An exposed β-strand poses two chemical problems at once: its backbone offers hydrogen bonds that demand precise geometry, while the side chains around it call for partners of matching shape and polarity. This site on a DUF1579 domain-containing protein from the FCB group combines such a strand with hydrophobic residues and loops rich in aspartate and asparagine. The binder is a nanobody, numbered sequentially rather than by an antibody scheme.

Target sequence: MHKHKAGPIFVALVVWLGWSATSAEARERIEFESVHINMVTSFDTLIVGDNADRFIALMRAQGAGRRISGPVEPPYSIEIWGTGDYADGMGEETGYGKFIFEDGSAFFEEWTGTAQNNRAVGTAIYYDGSGRFEGMTGGSNWDCTSMGDRFSCDVEGWIEVP

Starting nanobody: QVQLQESGGGLVQAGGSLRLSCAASGNIYSGTPVGWYRQAPGKEREFVAGIGFVNTVYADSVKGRFTISRDNAKNTVYLQMNSLKPEDTAVYYCAAGTFSSGFKYWGQGTQVTVSS

Modelled complex:
């Protein structure tokens, strides 16, 4: 189980090629943590005619975000569009979001997650950046706690801008 | 916070009627699904009726006898129970669901007793 074998070939090539970086054109990677506070503004449900613990829903929410680590940002606005399928005290959720920053720059997210016991956890992929986010990519992990029609999310994310 | 309180239970003779109310406080019910459940002693809790934003659903044992309705101005859901039978005797609970939990918020229950 404890084998120390030097790989015969990989050392020379890695030293040669991997350490030459062009400083001028590298995409900037930004990592951050944020808190998002959102309010559900609509929640339209359809109860499924089975054992009655199942319903499906369309949801909208709005809120604001604040960075707590990474580059400083003024607070930014959030819009959320979601769907969910809830059974047995659990939910499968998917949707979209839009973040609009103080200078008018914006980007969208596509998110997916699972919900149970007033907590939802999931991931997002960022897309369709504008302004200072044009051409950006990114994503996040998010973890939200619900209090009635409000929810607070801890977000760990990253973006790359050309 | 969401809190639910049932009311309207009591003792009634078979064939009679009762109307239960589920009053909500807090930030719910403009589309939040509400279900009525019941539990008789020694039995599992069972679904009775539910109301979503766009539909209502009933357990087979109560179809045609029970009607669920909602008054959004009062944040209250009602269960009208007609043609009551002794087997309808139970503690009745209301429950509300959210986008983050399914049916999570429960009332304390109200006793319905149907005598023969």
């Amino acid at each position: 189980m404890h084998k120390h074998k030097a790989g015969p070939i990989f050392v020379a090539l890695v030293v040669w090629l991997g350490w030459s970086a062009t400083s001028a054109e590298a995409r900037e990677r930004i990592e951050f943590e944020s808190v998002h506070i959102n309010m559900v503004t609509s929640f339209d449900t359809l109860i499924v005619g089975d054992n009655a613990d199942r319903f499906i829903a369309l949801m909208r929410a709005q809120g604001a975000g604040r960075r707590i680590s990474g580059p400083v940002e003024p607070p930014y606005s959030i819009e959320i569009w979601g769907t969910g399928d809830y059974a047995d005290g659990m939910g499968e959720e998917t949707g979209y979001g839009k973040f609009i920053f103080e200078d008018g720059s914006a980007f969208f997210e596509e998110w997916t997650g699972t919900a149970q016991n007033n907590r939802a956890v999931g991931t997002a992929i960022y897309y369709d950046g504008s302004g200072r986010f044009e051409g950006m990519t990114g994503g996040s992990n998010w973890d939200c706690t619900s209090m009635g029609d409000r929810f607070s999310c801890d977000v760990e994310g990253w973006i790359e801008v050309p | 916070q969401v809190q639910l309180q049932e009311s309207g239970g009591g003792l009634v003779q078979a064939g009679g009627s009762l109307r239960l109310s589920c009053a909500a406080s807090g930030n719910i019910y403009s589309g939040t699904p509400v279900g009525w459940y019941r539990q008789a002693p020694g039995k599992e809790r069972e679904f009775v009726a539910g109301i979503g934003f766009v539909n209502t659903v009933y357990a087979d044992s109560v179809k045609g006898r029970f009607t669920i309705s909602r008054d959004n101005a009062k944040n209250t859901v009602y269960l009208q129970m007609n043609s009551l039978k002794p087997e309808d005797t139970a503690v009745y609970y209301c429950a509300a669901g959210t986008f983050s939990s399914g049916f999570k918020y429960w009332g304390q229950g109200t006793q319905v007793t149907v005598s023969s």

All structures and binding effects here are computed, so read them as predictions rather than measurements.

At the start, the nanobody's CDR2 runs along target residues Asp44 to Ile47. Pro33 in CDR1 and Phe99 in CDR3 cover the neighboring hydrophobic surface, framework residues Tyr37 and Phe47 meet the target loop around Ala52, and CDR3 also reaches target Asn118.

The first step, Asn27→Tyr/Phe53→His/Phe103→Arg, ranks worse than the starting design. Before the change, Asn27 in CDR1 only grazes the target, Phe53 in CDR2 lies against target Asp44 and Thr45, and Phe103 in CDR3 rests on target Asp53 and Phe55. The variant cannot be placed reliably, so its contacts are unknown. Making two packing residues more polar may be costly, but no single substitution can be blamed.

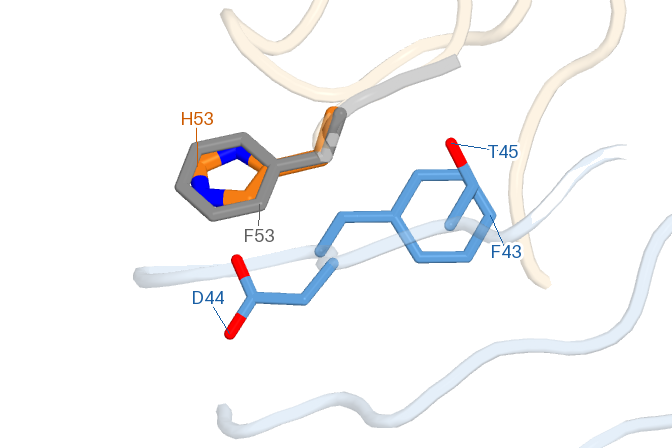
Phe53→His near target Phe43, Asp44 and Thr45, with the old side chain in gray, the new one in orange and the target's residues in blue. Only one of the repeated predictions is pictured each time, with dashes for its possible hydrogen bonds; the text follows the consensus of the predictions, so the two can differ.

Phe103→Ala, made alone, scores far below the starting design. Alanine removes the ring that meets target Asp53 and Phe55, and the model no longer settles on a trustworthy arrangement. A methyl group is probably too small to supply the packing that this design relies on.

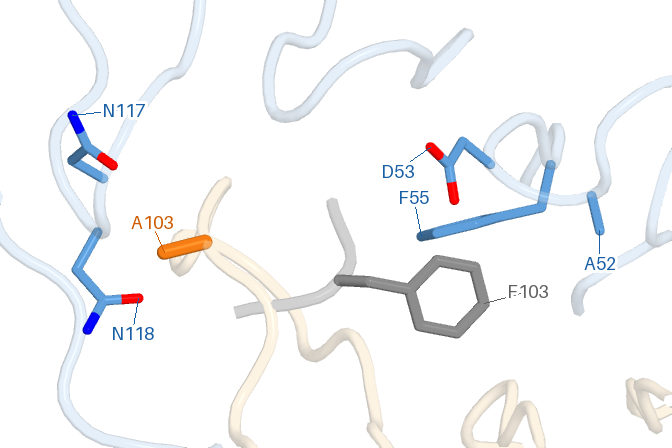
Phe103→Ala, laid onto the earlier design's pose, with target Ala52, Asp53 and Phe55.

Thr32→Ile/Phe99→Tyr/Tyr105→Asp is predicted to weaken binding. Thr32 in CDR1 has no lasting contact, but Phe99 sits among target Val40, Phe43, Met59 and Phe151, and Tyr105 in CDR3 hydrogen-bonds to target Asn118. The new binding geometry is uncertain. Burying a hydroxyl in a hydrophobic cluster could be the cost, as could shortening the side chain that reaches Asn118.

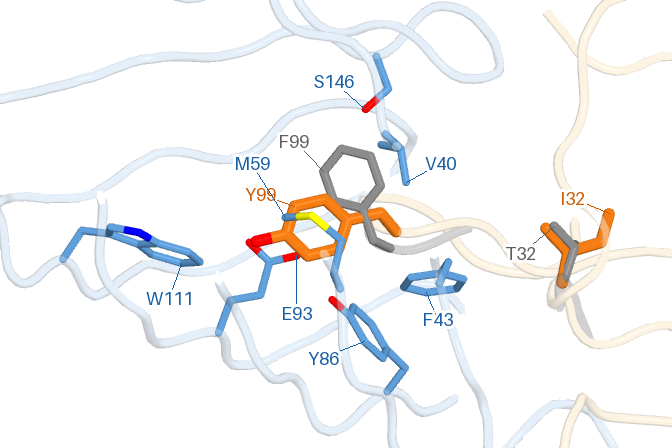
Phe99→Tyr and Thr32→Ile, with target residues including Val40, Phe43 and Met59.

With Gly52→Lys/Lys104→Ile, computed binding goes down sharply, and the starting design stays in place. Gly52 in CDR2 just brushes target Thr45 and Ile47, while Lys104 in CDR3 leans on target Asn118. No dependable pose emerges for the variant. A long, charged lysine may not fit beside the strand, although the change in CDR3 could also contribute.

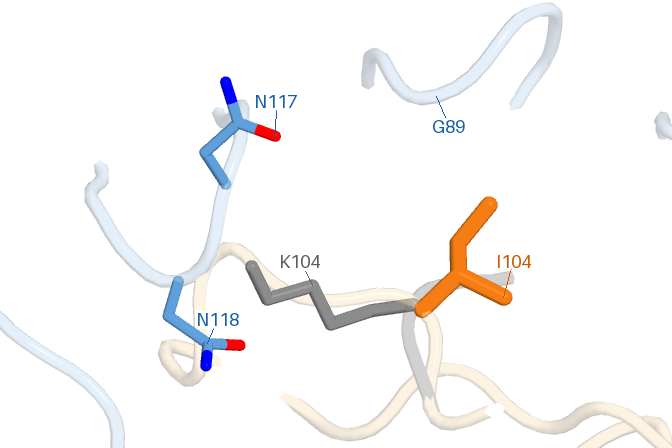
Lys104→Ile, laid onto the earlier design's pose, with target Gly89, Asn117 and Asn118.

Thr32→Ser/Pro33→Val, in CDR1, is predicted to strengthen binding and gives the best design so far. Ser32 lightly touches target Phe43 and Thr45, where threonine had no steady partner. Val33 keeps proline's contacts with target Thr45, Ile47 and Phe55, and trades Phe43 for Ala52. Elsewhere, binder Phe47 gains target Asn51, and binder Ser101 loses its hydrogen bond to Asn118. Branched valine may fit this largely nonpolar patch better, but the two substitutions share the result.

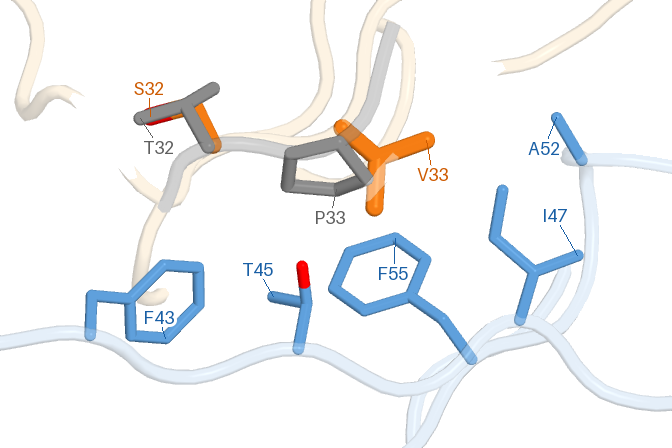
Pro33→Val and Thr32→Ser, with target Phe43, Thr45, Ile47, Ala52 and Phe55.

On that background, Tyr29→Pro ranks better and is carried forward. The CDR1 tyrosine contacts target Val40, Phe43, Gly148 and Asp149 and hydrogen-bonds to the Gly148 backbone. Proline keeps only the packing against Val40, Phe43 and Asp149. Binder Asn27 also stops packing against Asp149, and binder Ser100 loses a hydrogen bond to target Glu93. These losses do not explain the gain; perhaps proline's ring holds the loop in a suitable shape.

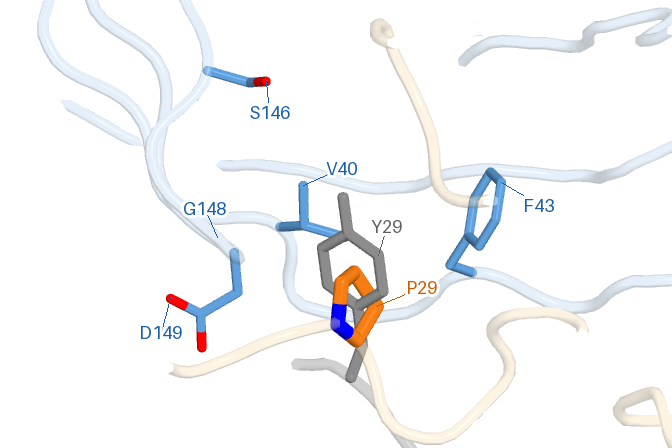
Tyr29→Pro, with target Val40, Phe43, Gly148 and Asp149.

Val54→Leu, in CDR2, leaves computed binding about the same and is not kept. Both residues pair their backbone with target Thr45 and lie against Leu46. The longer leucine adds packing against Thr45 to no evident benefit, suggesting that the shared contacts matter more.

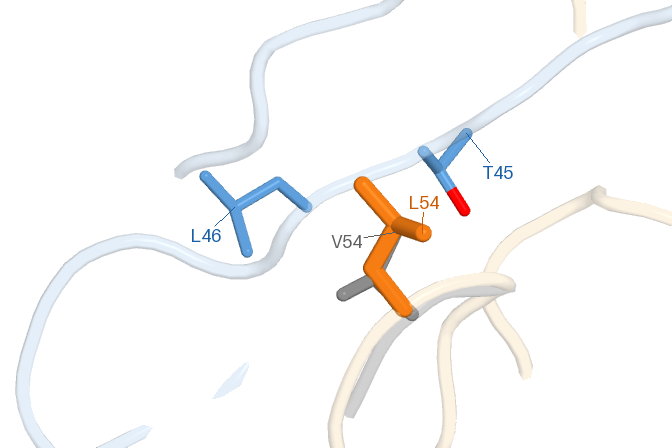
Val54→Leu beside target Thr45 and Leu46.

Phe103→Tyr scores level with the best design so far. By this stage Phe103 has no steady contact with the target, unlike at the start. Tyrosine reaches target Ala52 and Asp53 and hydrogen-bonds to the Ala52 backbone. That bond may only repay the cost of taking water from the hydroxyl, and phenylalanine stays.

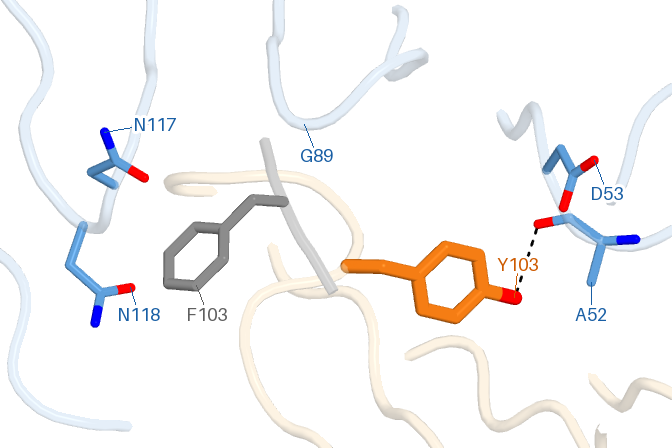
Phe103→Tyr, with target residues including Ala52 and Asp53.

Gly31→Ile is predicted to weaken binding greatly. The backbone of this CDR1 glycine hydrogen-bonds to target Thr45, whereas isoleucine makes no lasting contact. Binder Pro29 shifts from target Phe43 to Gly148, and new hydrogen bonds to target Arg150 and Asn118 fail to compensate. Glycine probably permits a backbone shape or close approach that a bulky, branched residue cannot match.

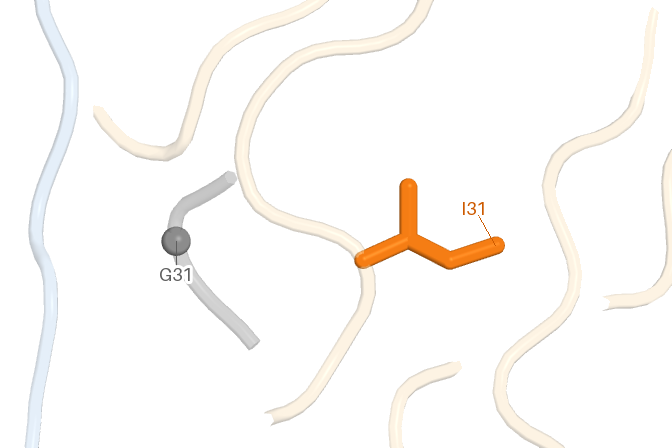
Gly31→Ile, with the old binder laid onto the new pose.

Asn27→Tyr, now on its own, makes little difference to the ranking and is set aside. Either residue forms a main-chain hydrogen bond with target Asp149, an interaction that needs no particular side chain. New contacts from binder Phe99 to target Gly148 and from binder Ser101 to target Asn118 bring no net gain.

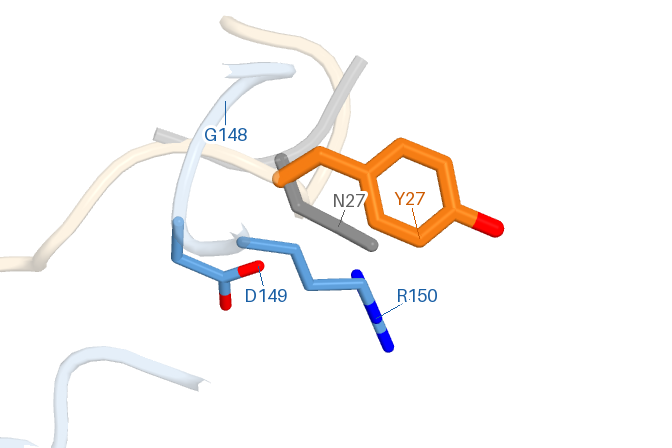
Asn27→Tyr beside target Gly148, Asp149 and Arg150.

After Tyr58→Arg, predicted binding is essentially unchanged. This CDR2 tyrosine only skims target Asp50, and arginine forms no steady salt bridge with it despite the opposite charge. The position seems peripheral, and tyrosine remains.

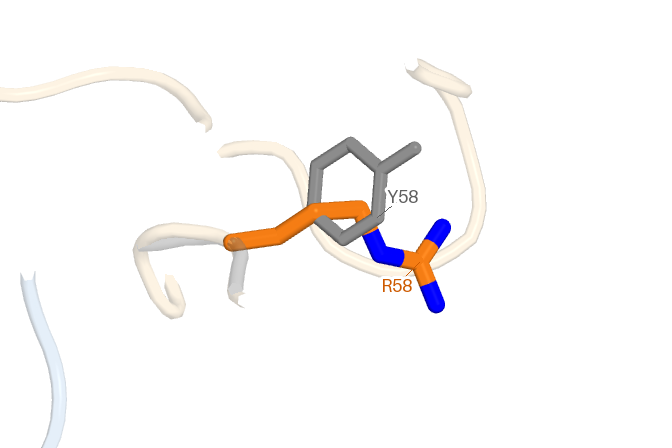
Tyr58→Arg, with no target residue close enough to be drawn.

Phe53→Ser/Val54→Leu/Phe103→Leu scores above the best design so far, and all three substitutions are kept. Ser53 preserves the backbone hydrogen bonds to target Thr45 and replaces the ring's packing with hydrogen bonds to Asp44 and the Thr45 backbone. Leu54 adds packing against Thr45, and Leu103 meets target Ala52. Binder Phe47 also gains target Asp50, while binder Ser100 regains its bond to Glu93. A small hydroxyl plausibly suits this polar stretch of strand, and Val54→Leu alone was neutral, but the contributions of Ser53 and Leu103 cannot be separated.

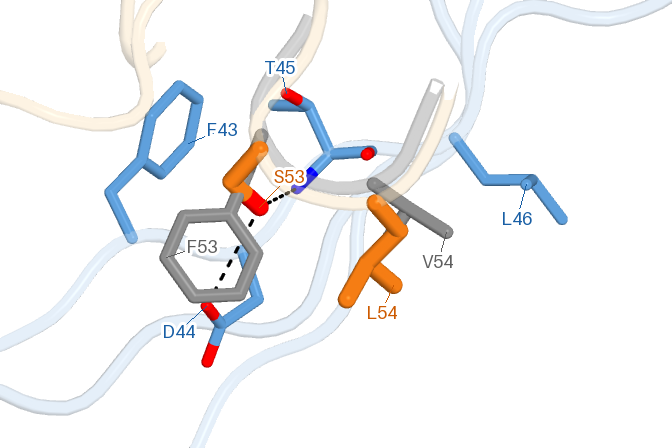
Phe53→Ser and Val54→Leu along target Phe43, Asp44, Thr45 and Leu46.

Computed binding goes down with Pro29→Phe/Leu54→Val. Phenylalanine holds none of proline's contacts with target Val40, Phe43 and Asp149, and valine gives up the packing against Thr45. Binder Ser53 loses its bond to target Asp44, and binder Asn27 exchanges its backbone pairing with Asp149 for another hydrogen bond. Since valine and leucine ranked alike earlier, losing proline is the likelier cause, though this step does not isolate it.

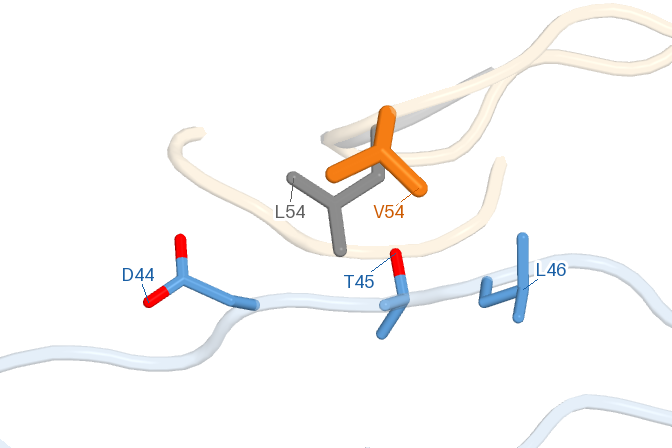
Leu54→Val beside target Asp44, Thr45 and Leu46.

Ser32→Ala/Gly50→Tyr/Ser53→Tyr ranks far worse. Ala32 grazes the target much as serine does. Tyr53 keeps the bonds made by its backbone but replaces serine's additional hydrogen bonds with packing. In the same CDR2, Tyr50 presses against target Ile47 and Ala52, which glycine hardly reaches, while binder Phe47 and Leu103 lose target Asp50 and Ala52, respectively. Crowding and the lost hydrogen bonds may both contribute.

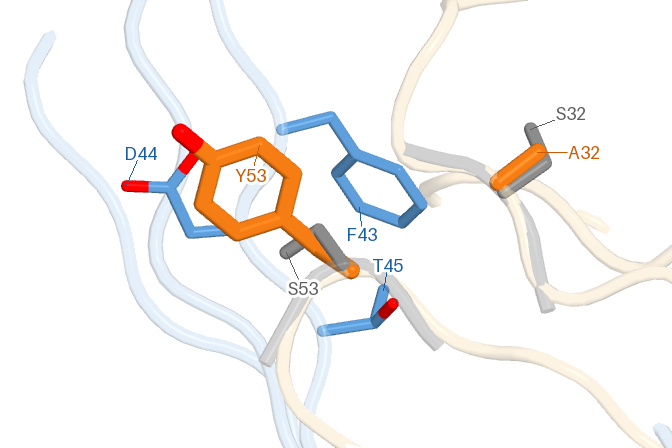
Ser53→Tyr and Ser32→Ala, with target Phe43, Asp44 and Thr45.

Thr98→Gly, in CDR3, ranks about even with the best design so far and is not adopted. Threonine has only glancing contacts with target Phe43, Phe55 and Gly148, and glycine still brushes both phenylalanines. The side chain appears to add little.

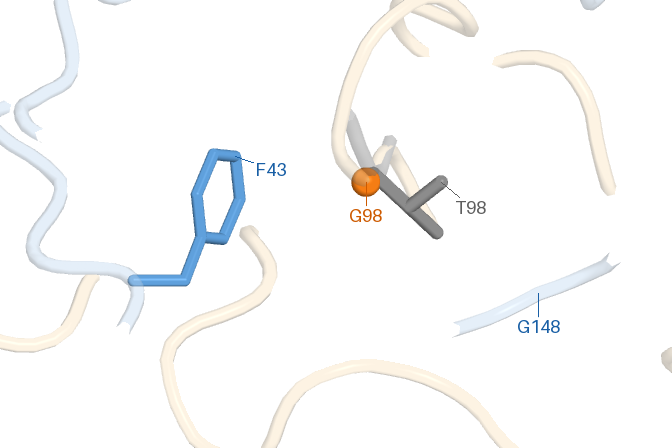
Thr98→Gly near target Phe43 and Gly148.

Ile28→Leu has no clear effect on predicted binding, so isoleucine stays. Its faint contacts from CDR1 to target Gly148 and Asp149 disappear, while binder Pro29 picks up Gly148 and binder Leu103 reaches target Asp53. Either isomer seems acceptable at this rim of the interface.

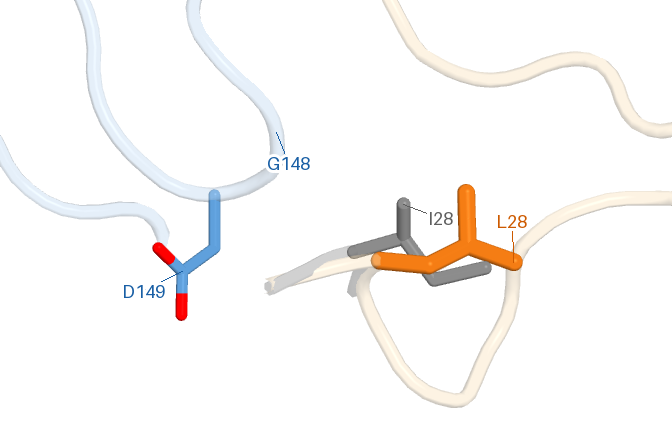
Ile28→Leu near target Gly148 and Asp149.

The best design overall carries Tyr29→Pro/Thr32→Ser/Pro33→Val/Phe53→Ser/Val54→Leu/Phe103→Leu. It ranks far better than the start, and its interface is predicted with confidence.

Final nanobody: QVQLQESGGGLVQAGGSLRLSCAASGNIPSGSVVGWYRQAPGKEREFVAGIGSLNTVYADSVKGRFTISRDNAKNTVYLQMNSLKPEDTAVYYCAAGTFSSGLKYWGQGTQVTVSS

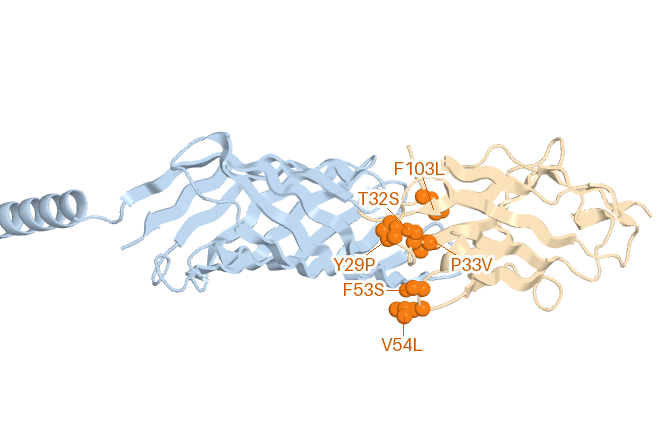
The whole final complex, with the target in pale blue, the binder in pale orange and side chains that differ from the start as orange spheres.

The predictions favor a binder that holds target Thr45 through the backbones of binder residues 31, 53 and 54. They favor glycine at 31, accept valine or leucine at 54, and, within a combined change, favor a small serine at 53 to bond with target Asp44. Nonpolar side chains cover the adjoining surface: binder Pro29 and Phe99 over target Val40 and Phe43, and binder Val33, introduced alongside Ser32, over target Ile47 and Phe55. Around this core, binder Phe47 lies against the target's Ala52 loop, and binder Tyr37, Ser100 and Tyr105 supply hydrogen bonds to target Asp53, Glu93 and Asn118, respectively. Binder position 103 appears to suit a sizable uncharged residue, while 27, 28, 58 and 98 tolerate the substitutions tried without benefit.

The clearest things to avoid in the binder are isoleucine at 31 and, at least in the starting design, alanine at 103. Large residues in place of Gly50 or Gly52, phenylalanine at 29 and tyrosine at 99 also look unfavorable in the models, though each appears only alongside other substitutions.